# Mutations of a nanobody modelled against a YHS domain protein

The target was the YHS domain-containing (seleno)protein of Aestuariivivens sediminis, possibly a single domain of it.

Target sequence: MKLVNFLFVLLSIPALCQTLDYNSKKGLAVEGYDVVSYFNNEPKKGLKKFAIHVDNITYLFSSKENLISFRDNPEKYMPQYGGYCAYAVALKGKKVSIDPKTYKIIHDKLYLFYKGWGANTLDLWNEENEEIVLNKGDKNWHIIQFKK

Starting nanobody, numbered sequentially along the chain: EVQLQASGGGLVQAGGSLRLSCAASGRTSSIKYMAWFRQAPGKEREFVTAISWIDGSTSYTDSVKGRFTISRDNAKNTVYLEMNSLKPEDTAVYYCATTDPSKRFSGPNDLVYAYWGQGTQVTVSS

All structures and binding outcomes described here were computed, not measured.

## Step 1

Mutating the binder's lysine 32 to tyrosine and alanine 114 to asparagine amounted to a predicted upgrade. Neither original residue had held a steady contact, whereas Tyr32 grazed the target's Asp55 and Asn114 its Arg71 and Asp72. The binder's Lys103 gained packing on target Pro74, although its Arg104 and Asn109 lost some contacts. This mixed exchange did not clearly explain the gain. The variant became the baseline.

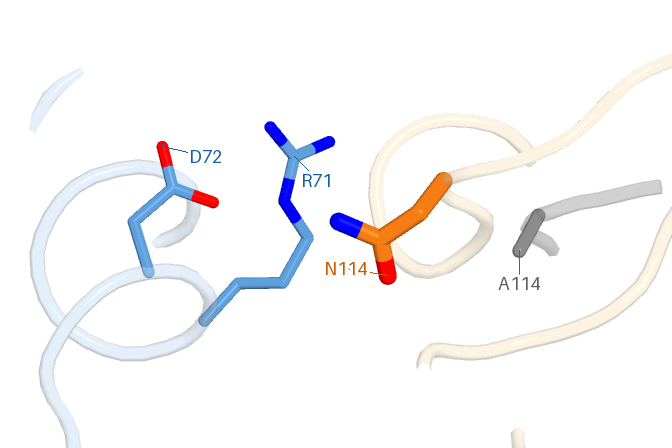
Alanine 114 to asparagine near target Arg71 and Asp72, with the old side chain gray, the new orange and target residues blue. Only one of the repeated predictions is pictured each time, with dashes for its possible hydrogen bonds; the text counts only contacts that most of the models share.

## Step 2

According to the model, phenylalanine 105 to tyrosine with asparagine 109 to arginine likely weakened binding greatly, leaving no reliable pose. In CDR3, Phe105 had nestled against the target's Ile52, Val54, Phe70, Arg71 and Pro74, and Asn109 had hydrogen-bonded to the backbone of its Lys49. A hydroxyl may have suited that largely nonpolar pocket poorly.

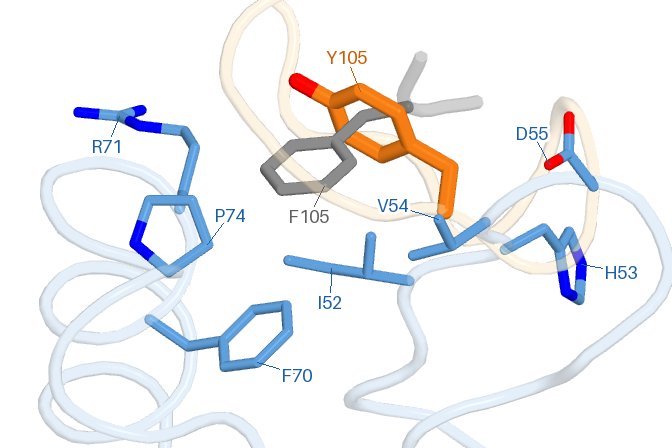
Phenylalanine 105 to tyrosine, overlaid on the baseline pose among target Ile52, Val54, Phe70, Arg71 and Pro74.

## Step 3

Against the baseline, tyrosine 32 to valine, serine 106 to tyrosine and asparagine 114 to isoleucine gave a poorer predicted binder. Tyr106 kept the backbone hydrogen bond to target His53 and added packing there. Val32 and Ile114, however, lost their light contacts, which may have outweighed new packing on the target's His53, Leu67 and Ile68.

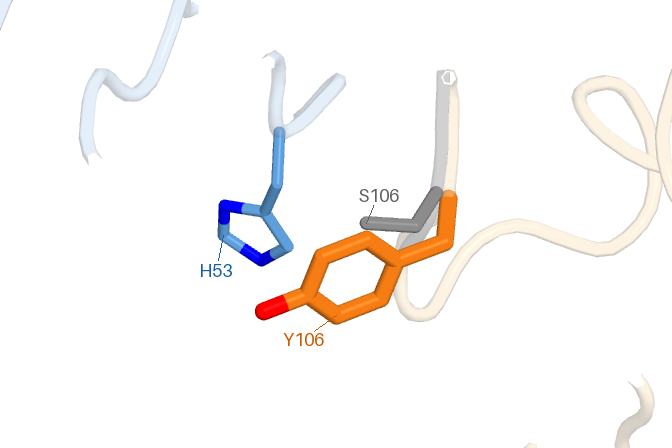
Serine 106 to tyrosine beside target His53.

## Step 4

After mutation of serine 106 to lysine and glycine 107 to asparagine, the binder was expected to bind far more loosely and could not be placed with confidence. Ser106 had paired backbone to backbone with target His53, which Gly107 brushed. Glycine tolerates unusual backbone angles, so replacing it may have distorted the loop beside this strand.

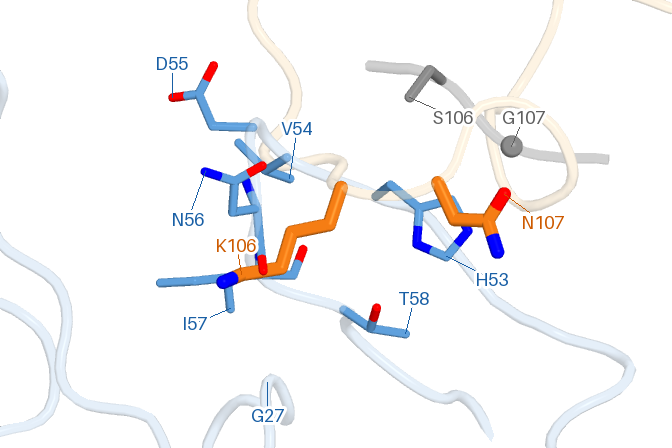
Serine 106 to lysine and glycine 107 to asparagine, superposed on the baseline pose near target His53, Val54 and Asp55.

## Step 5

With phenylalanine 105 to arginine, leucine 111 to tyrosine and tyrosine 113 to aspartate, predicted affinity fell steeply and no dependable pose remained. Leu111 had packed against target Lys64 and hydrogen-bonded through its backbone to target Arg71, which Tyr113 skimmed. Placing a charge in the pocket that held Phe105 was one plausible cost.

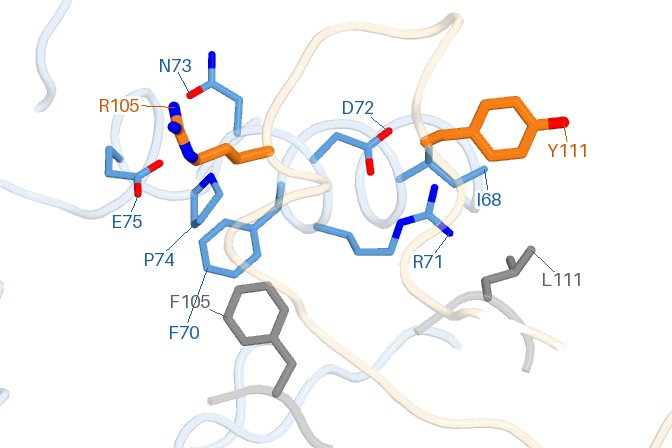
Phenylalanine 105 to arginine and leucine 111 to tyrosine, set on the baseline pose near target Ile68, Phe70, Arg71 and Pro74.

## Step 6

Lysine 103 to aspartate with glycine 107 to glutamine represented a large predicted downgrade, without a trustworthy pose. Lys103 had rested on target Pro74 and hydrogen-bonded to the backbone of target Arg71 and Asp72. Aspartate, shorter and negatively charged, could not donate such bonds, though the loss of glycine may also have mattered.

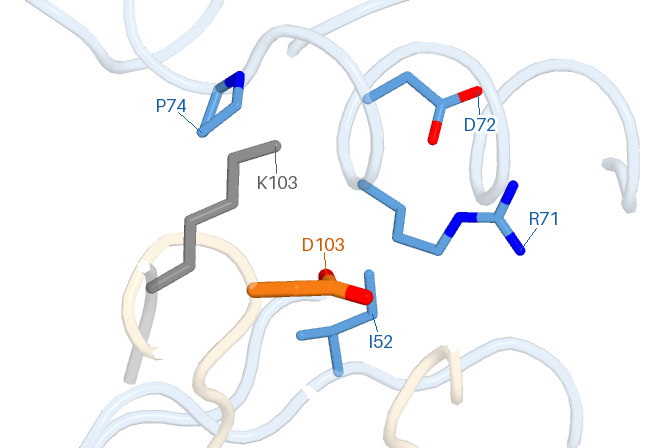
Lysine 103 to aspartate, overlaid on the baseline pose beside target Arg71, Asp72 and Pro74.

## Step 7

The model indicated that glycine 107 to methionine and leucine 111 to phenylalanine likely diminished binding severely, and it found no convincing placement. Both mutations added bulk, which may have crowded the loop where it met the target's His53, Lys64 and Arg71.

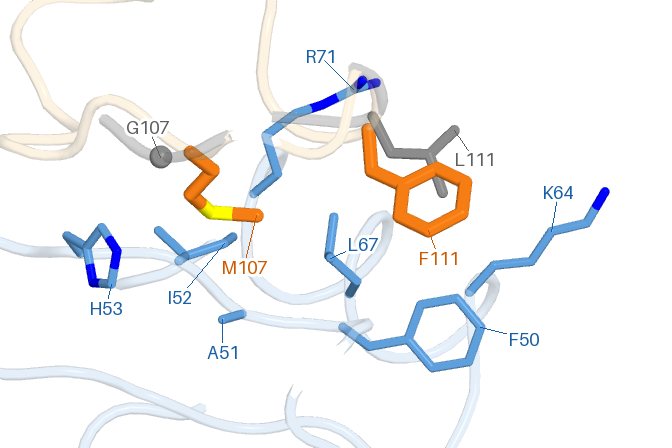
Glycine 107 to methionine and leucine 111 to phenylalanine, superposed on the baseline pose near target His53, Lys64 and Arg71.

## Step 8

Relative to the baseline, serine 52 to arginine and lysine 103 to tyrosine were predicted to make a better binder. Tyr103 gave up lysine's hydrogen bonds but packed on the target's Pro74 and Glu75 and hydrogen-bonded to the latter, a role suited to a ring bearing a hydroxyl. In CDR2, Arg52 just reached target Asn56, where serine had made no steady contact. At target Asp55, the binder's Tyr32 gained a hydrogen bond and its Arg104 recovered packing and backbone pairing. Both mutations entered the baseline.

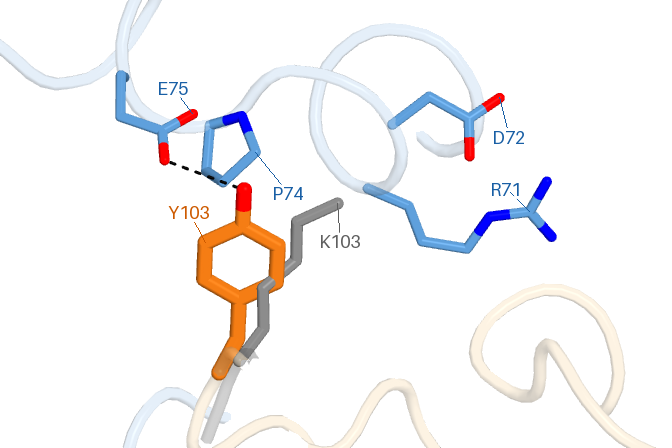
Lysine 103 to tyrosine beside target Arg71, Asp72, Pro74 and Glu75.

## Step 9

Following mutation of tyrosine 103 to aspartate and arginine 104 to tyrosine, modelled binding was much looser, with no well-defined pose. Aspartate put a negative charge where Tyr103 had bonded to target Glu75, and Tyr104 could not reproduce arginine's salt bridge to target Asp55. Either could have accounted for the loss.

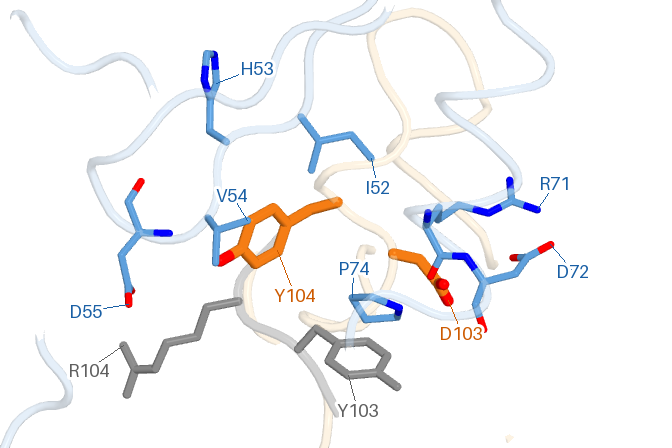
Tyrosine 103 to aspartate and arginine 104 to tyrosine, set on the baseline pose near target Asp55, Asp72 and Pro74.

## Step 10

With glycine 107 to leucine, asparagine 109 to methionine and valine 112 to tryptophan, computed affinity dropped sharply and the pose became uncertain. The original residues had lain against the target's His53, Lys49 and Ile52, respectively. The larger replacements perhaps did not fit, and methionine lacked asparagine's hydrogen-bonding amide.

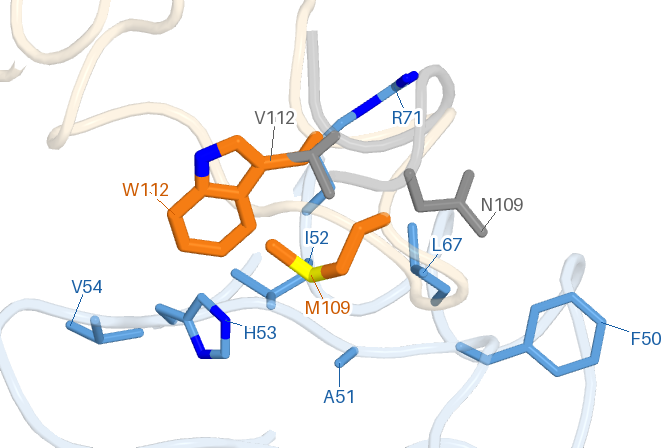
Asparagine 109 to methionine and valine 112 to tryptophan, overlaid on the baseline pose near target Phe50, Ile52 and His53.

## Step 11

Phenylalanine 105 to leucine with asparagine 109 to alanine was a major downgrade in predicted binding. The binder shifted to a different pose, with Leu105 grazing target Lys94 and Ala109 resting on target Trp117. The smaller side chains may have been unable to anchor the loop at its original site.

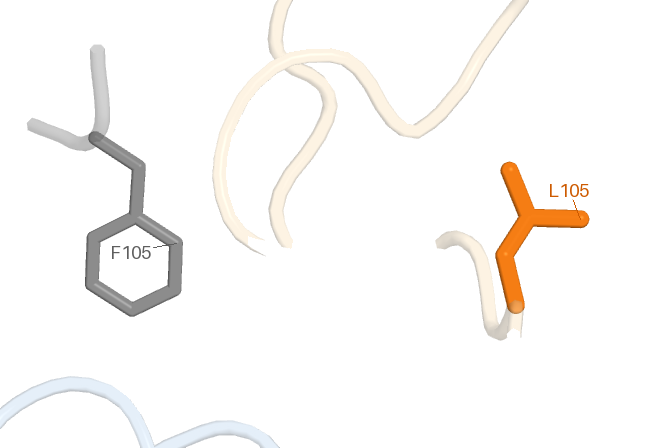
Phenylalanine 105 to leucine, with the old binder laid onto the new pose and no target residue near enough to draw.

## Step 12

By the model's account, tyrosine 32 to asparagine and leucine 111 to isoleucine likely reduced binding greatly, and no pose was credible. Asparagine was perhaps too short to keep Tyr32's hydrogen bond to target Asp55, while isoleucine's branching near the backbone may have disturbed the fit at target Lys64 and Arg71.

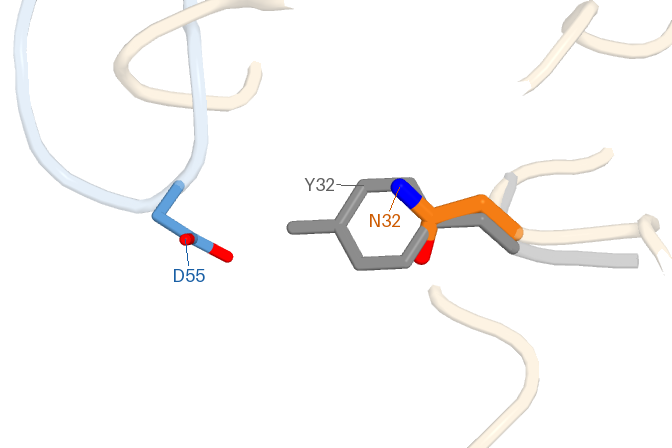
Tyrosine 32 to asparagine, superposed on the baseline pose beside target Asp55.

## Step 13

Compared with the baseline, mutating the binder's tyrosine 33 to serine, tryptophan 53 to leucine and aspartate 55 to serine gave a better predicted binder. None of these positions contacted the target steadily before or after. The neighbouring Arg52, however, gained hydrogen bonds to the target's Asn56 and the backbone of its Asp55. Removing nearby bulk and negative charge may have freed that arginine. All three mutations were carried forward.

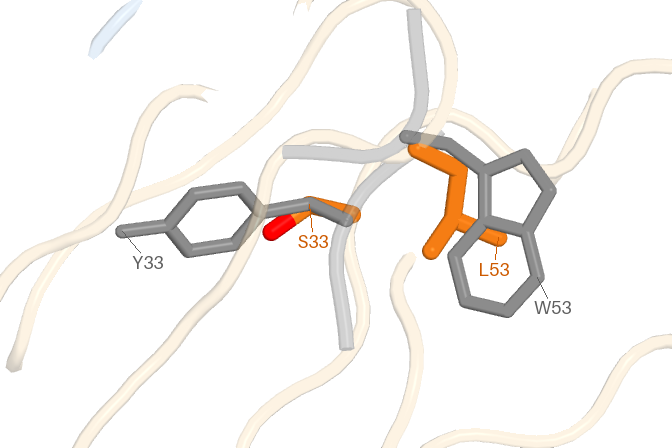
Tyrosine 33 to serine and tryptophan 53 to leucine, with no target residue close enough to draw.

## Step 14

After tyrosine 32 to glycine, glycine 107 to tyrosine and tyrosine 113 to leucine, the binder was predicted to hold far more loosely, with no secure pose. The mutations removed the side chains that had met target Asp55 and Arg71, and added a ring that may have crowded the loop beside target His53.

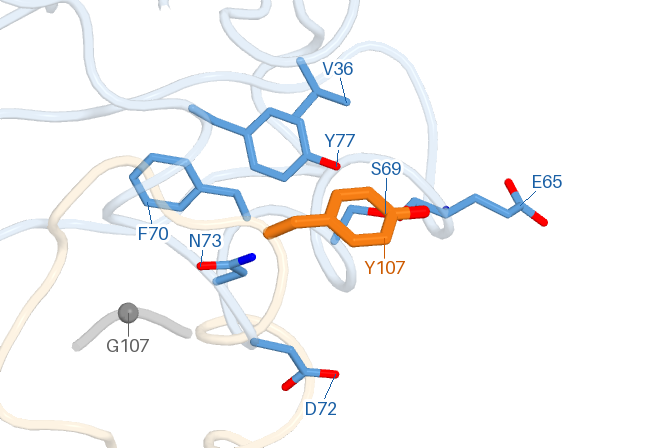
Glycine 107 to tyrosine, set on the baseline pose with target Glu65, Ser69, Phe70 and Asn73 among the residues drawn.

## Step 15

With arginine 52 to serine and serine 106 to aspartate, predicted affinity fell. Asp106 kept the backbone pairing with target His53 and added a hydrogen bond to it. Ser52, however, lost arginine's bonds to target Asp55 and Asn56, and the binder's Tyr32 also released that aspartate. These losses apparently outweighed the gain.

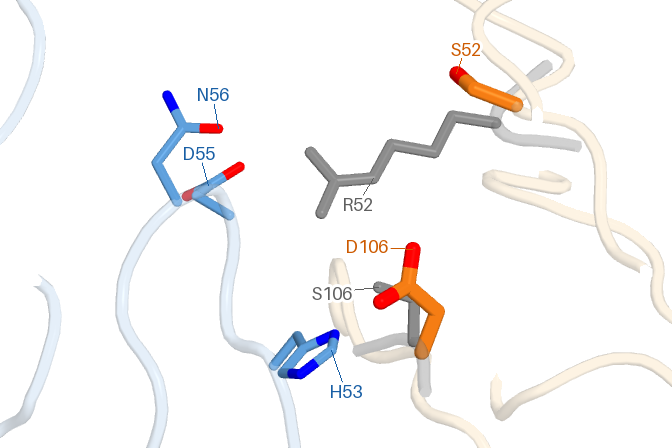
Arginine 52 to serine and serine 106 to aspartate near target His53, Asp55 and Asn56.

## Step 16

Arginine 52 to threonine with tyrosine 103 to asparagine counted as a predicted downgrade. Thr52 no longer held target Asp55 or Asn56, and Asn103 merely brushed target Arg71 instead of covering Pro74 and Glu75. Both replacements were polar but probably too short.

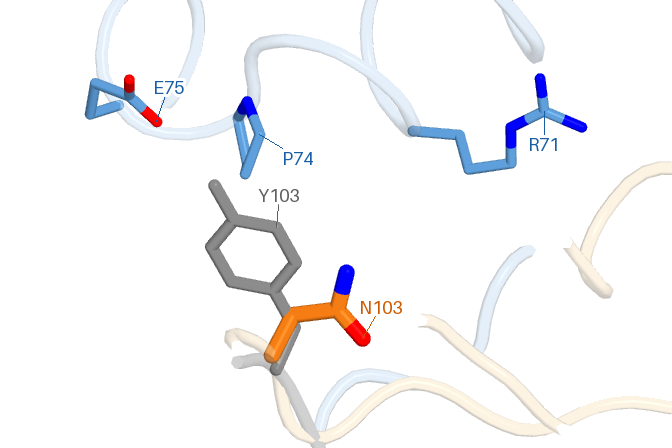
Tyrosine 103 to asparagine beside target Arg71, Pro74 and Glu75.

## Step 17

The model suggested that tyrosine 32 to leucine and serine 106 to arginine likely weakened binding markedly, with no reliable placement. Leucine lacked a hydroxyl for target Asp55. Since tyrosine and aspartate at position 106 had preserved the pose while lysine and arginine had not, positive charge may have been unwelcome beside target His53, although accompanying mutations clouded the comparison.

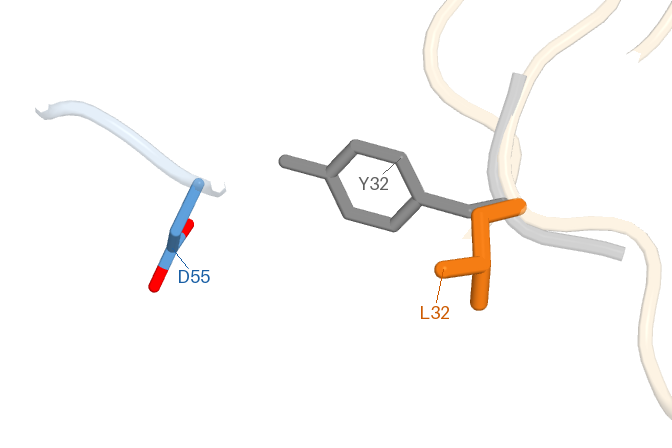
Tyrosine 32 to leucine, overlaid on the baseline pose beside target Asp55.

## Step 18

Against the baseline, arginine 52 to asparagine, tyrosine 103 to arginine and phenylalanine 105 to isoleucine left a far poorer predicted binder. Asn52 made no steady contact, and Arg103 kept target Pro74 but traded Glu75 for Asp72. Ile105 reached only Ile52 and Arg71 of the target's pocket, suggesting incomplete filling. The binder's Arg104 also lost its hold on target Asp55, and new packing of binder Pro108 on target His53 did not compensate.

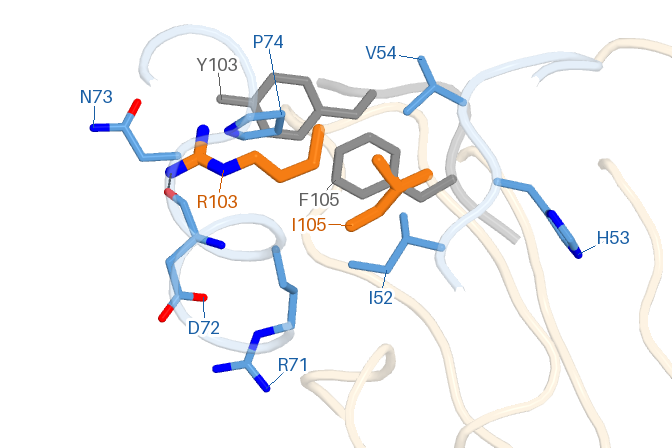
Phenylalanine 105 to isoleucine and tyrosine 103 to arginine near target Ile52, Val54, Arg71, Asp72 and Pro74.

## The final design

The best design, from step 13, combined the mutations of steps 1, 8 and 13. It had a confidently modelled interface and was predicted to bind far better than the starting nanobody.

Final sequence: EVQLQASGGGLVQAGGSLRLSCAASGRTSSIYSMAWFRQAPGKEREFVTAIRLISGSTSYTDSVKGRFTISRDNAKNTVYLEMNSLKPEDTAVYYCATTDPSYRFSGPNDLVYNYWGQGTQVTVSS

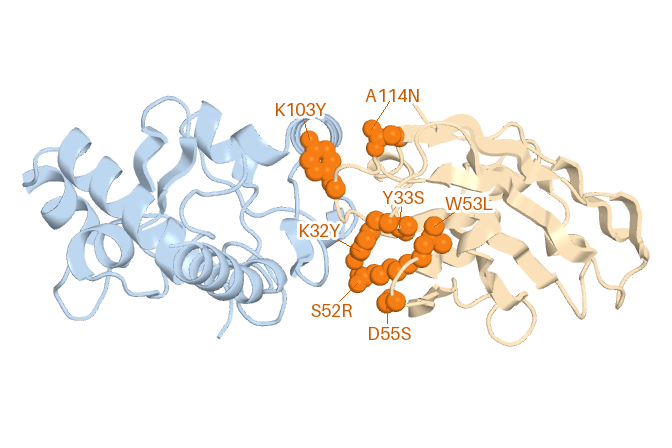
The whole final complex, with the target pale blue, the binder pale orange and side chains that differ from the start as orange spheres.

Because mutations were always combined, preferences at single positions remained inferences. The predictions favored a binder with Phe105 in the pocket formed by the target's Ile52, Val54, Phe70, Arg71 and Pro74, and Tyr103 against its Pro74 and Glu75. Around target Asp55 and Asn56, they favored long hydrogen-bond donors: Tyr32, Arg52 and the salt-bridging Arg104, with smaller, uncharged residues at binder positions 33, 53 and 55. The rest of CDR3 did best unchanged, with Ser106 paired to target His53, glycine at 107, Asn109 bonded to the backbone of target Lys49, and the aliphatic Leu111 and Val112 on target Lys64 and Ile52.

The predictions disfavored variants carrying aspartate at binder position 103, positive charge at 106, shorter side chains at 32 or 52, or any tested replacement of Phe105, Gly107, Asn109 or Leu111.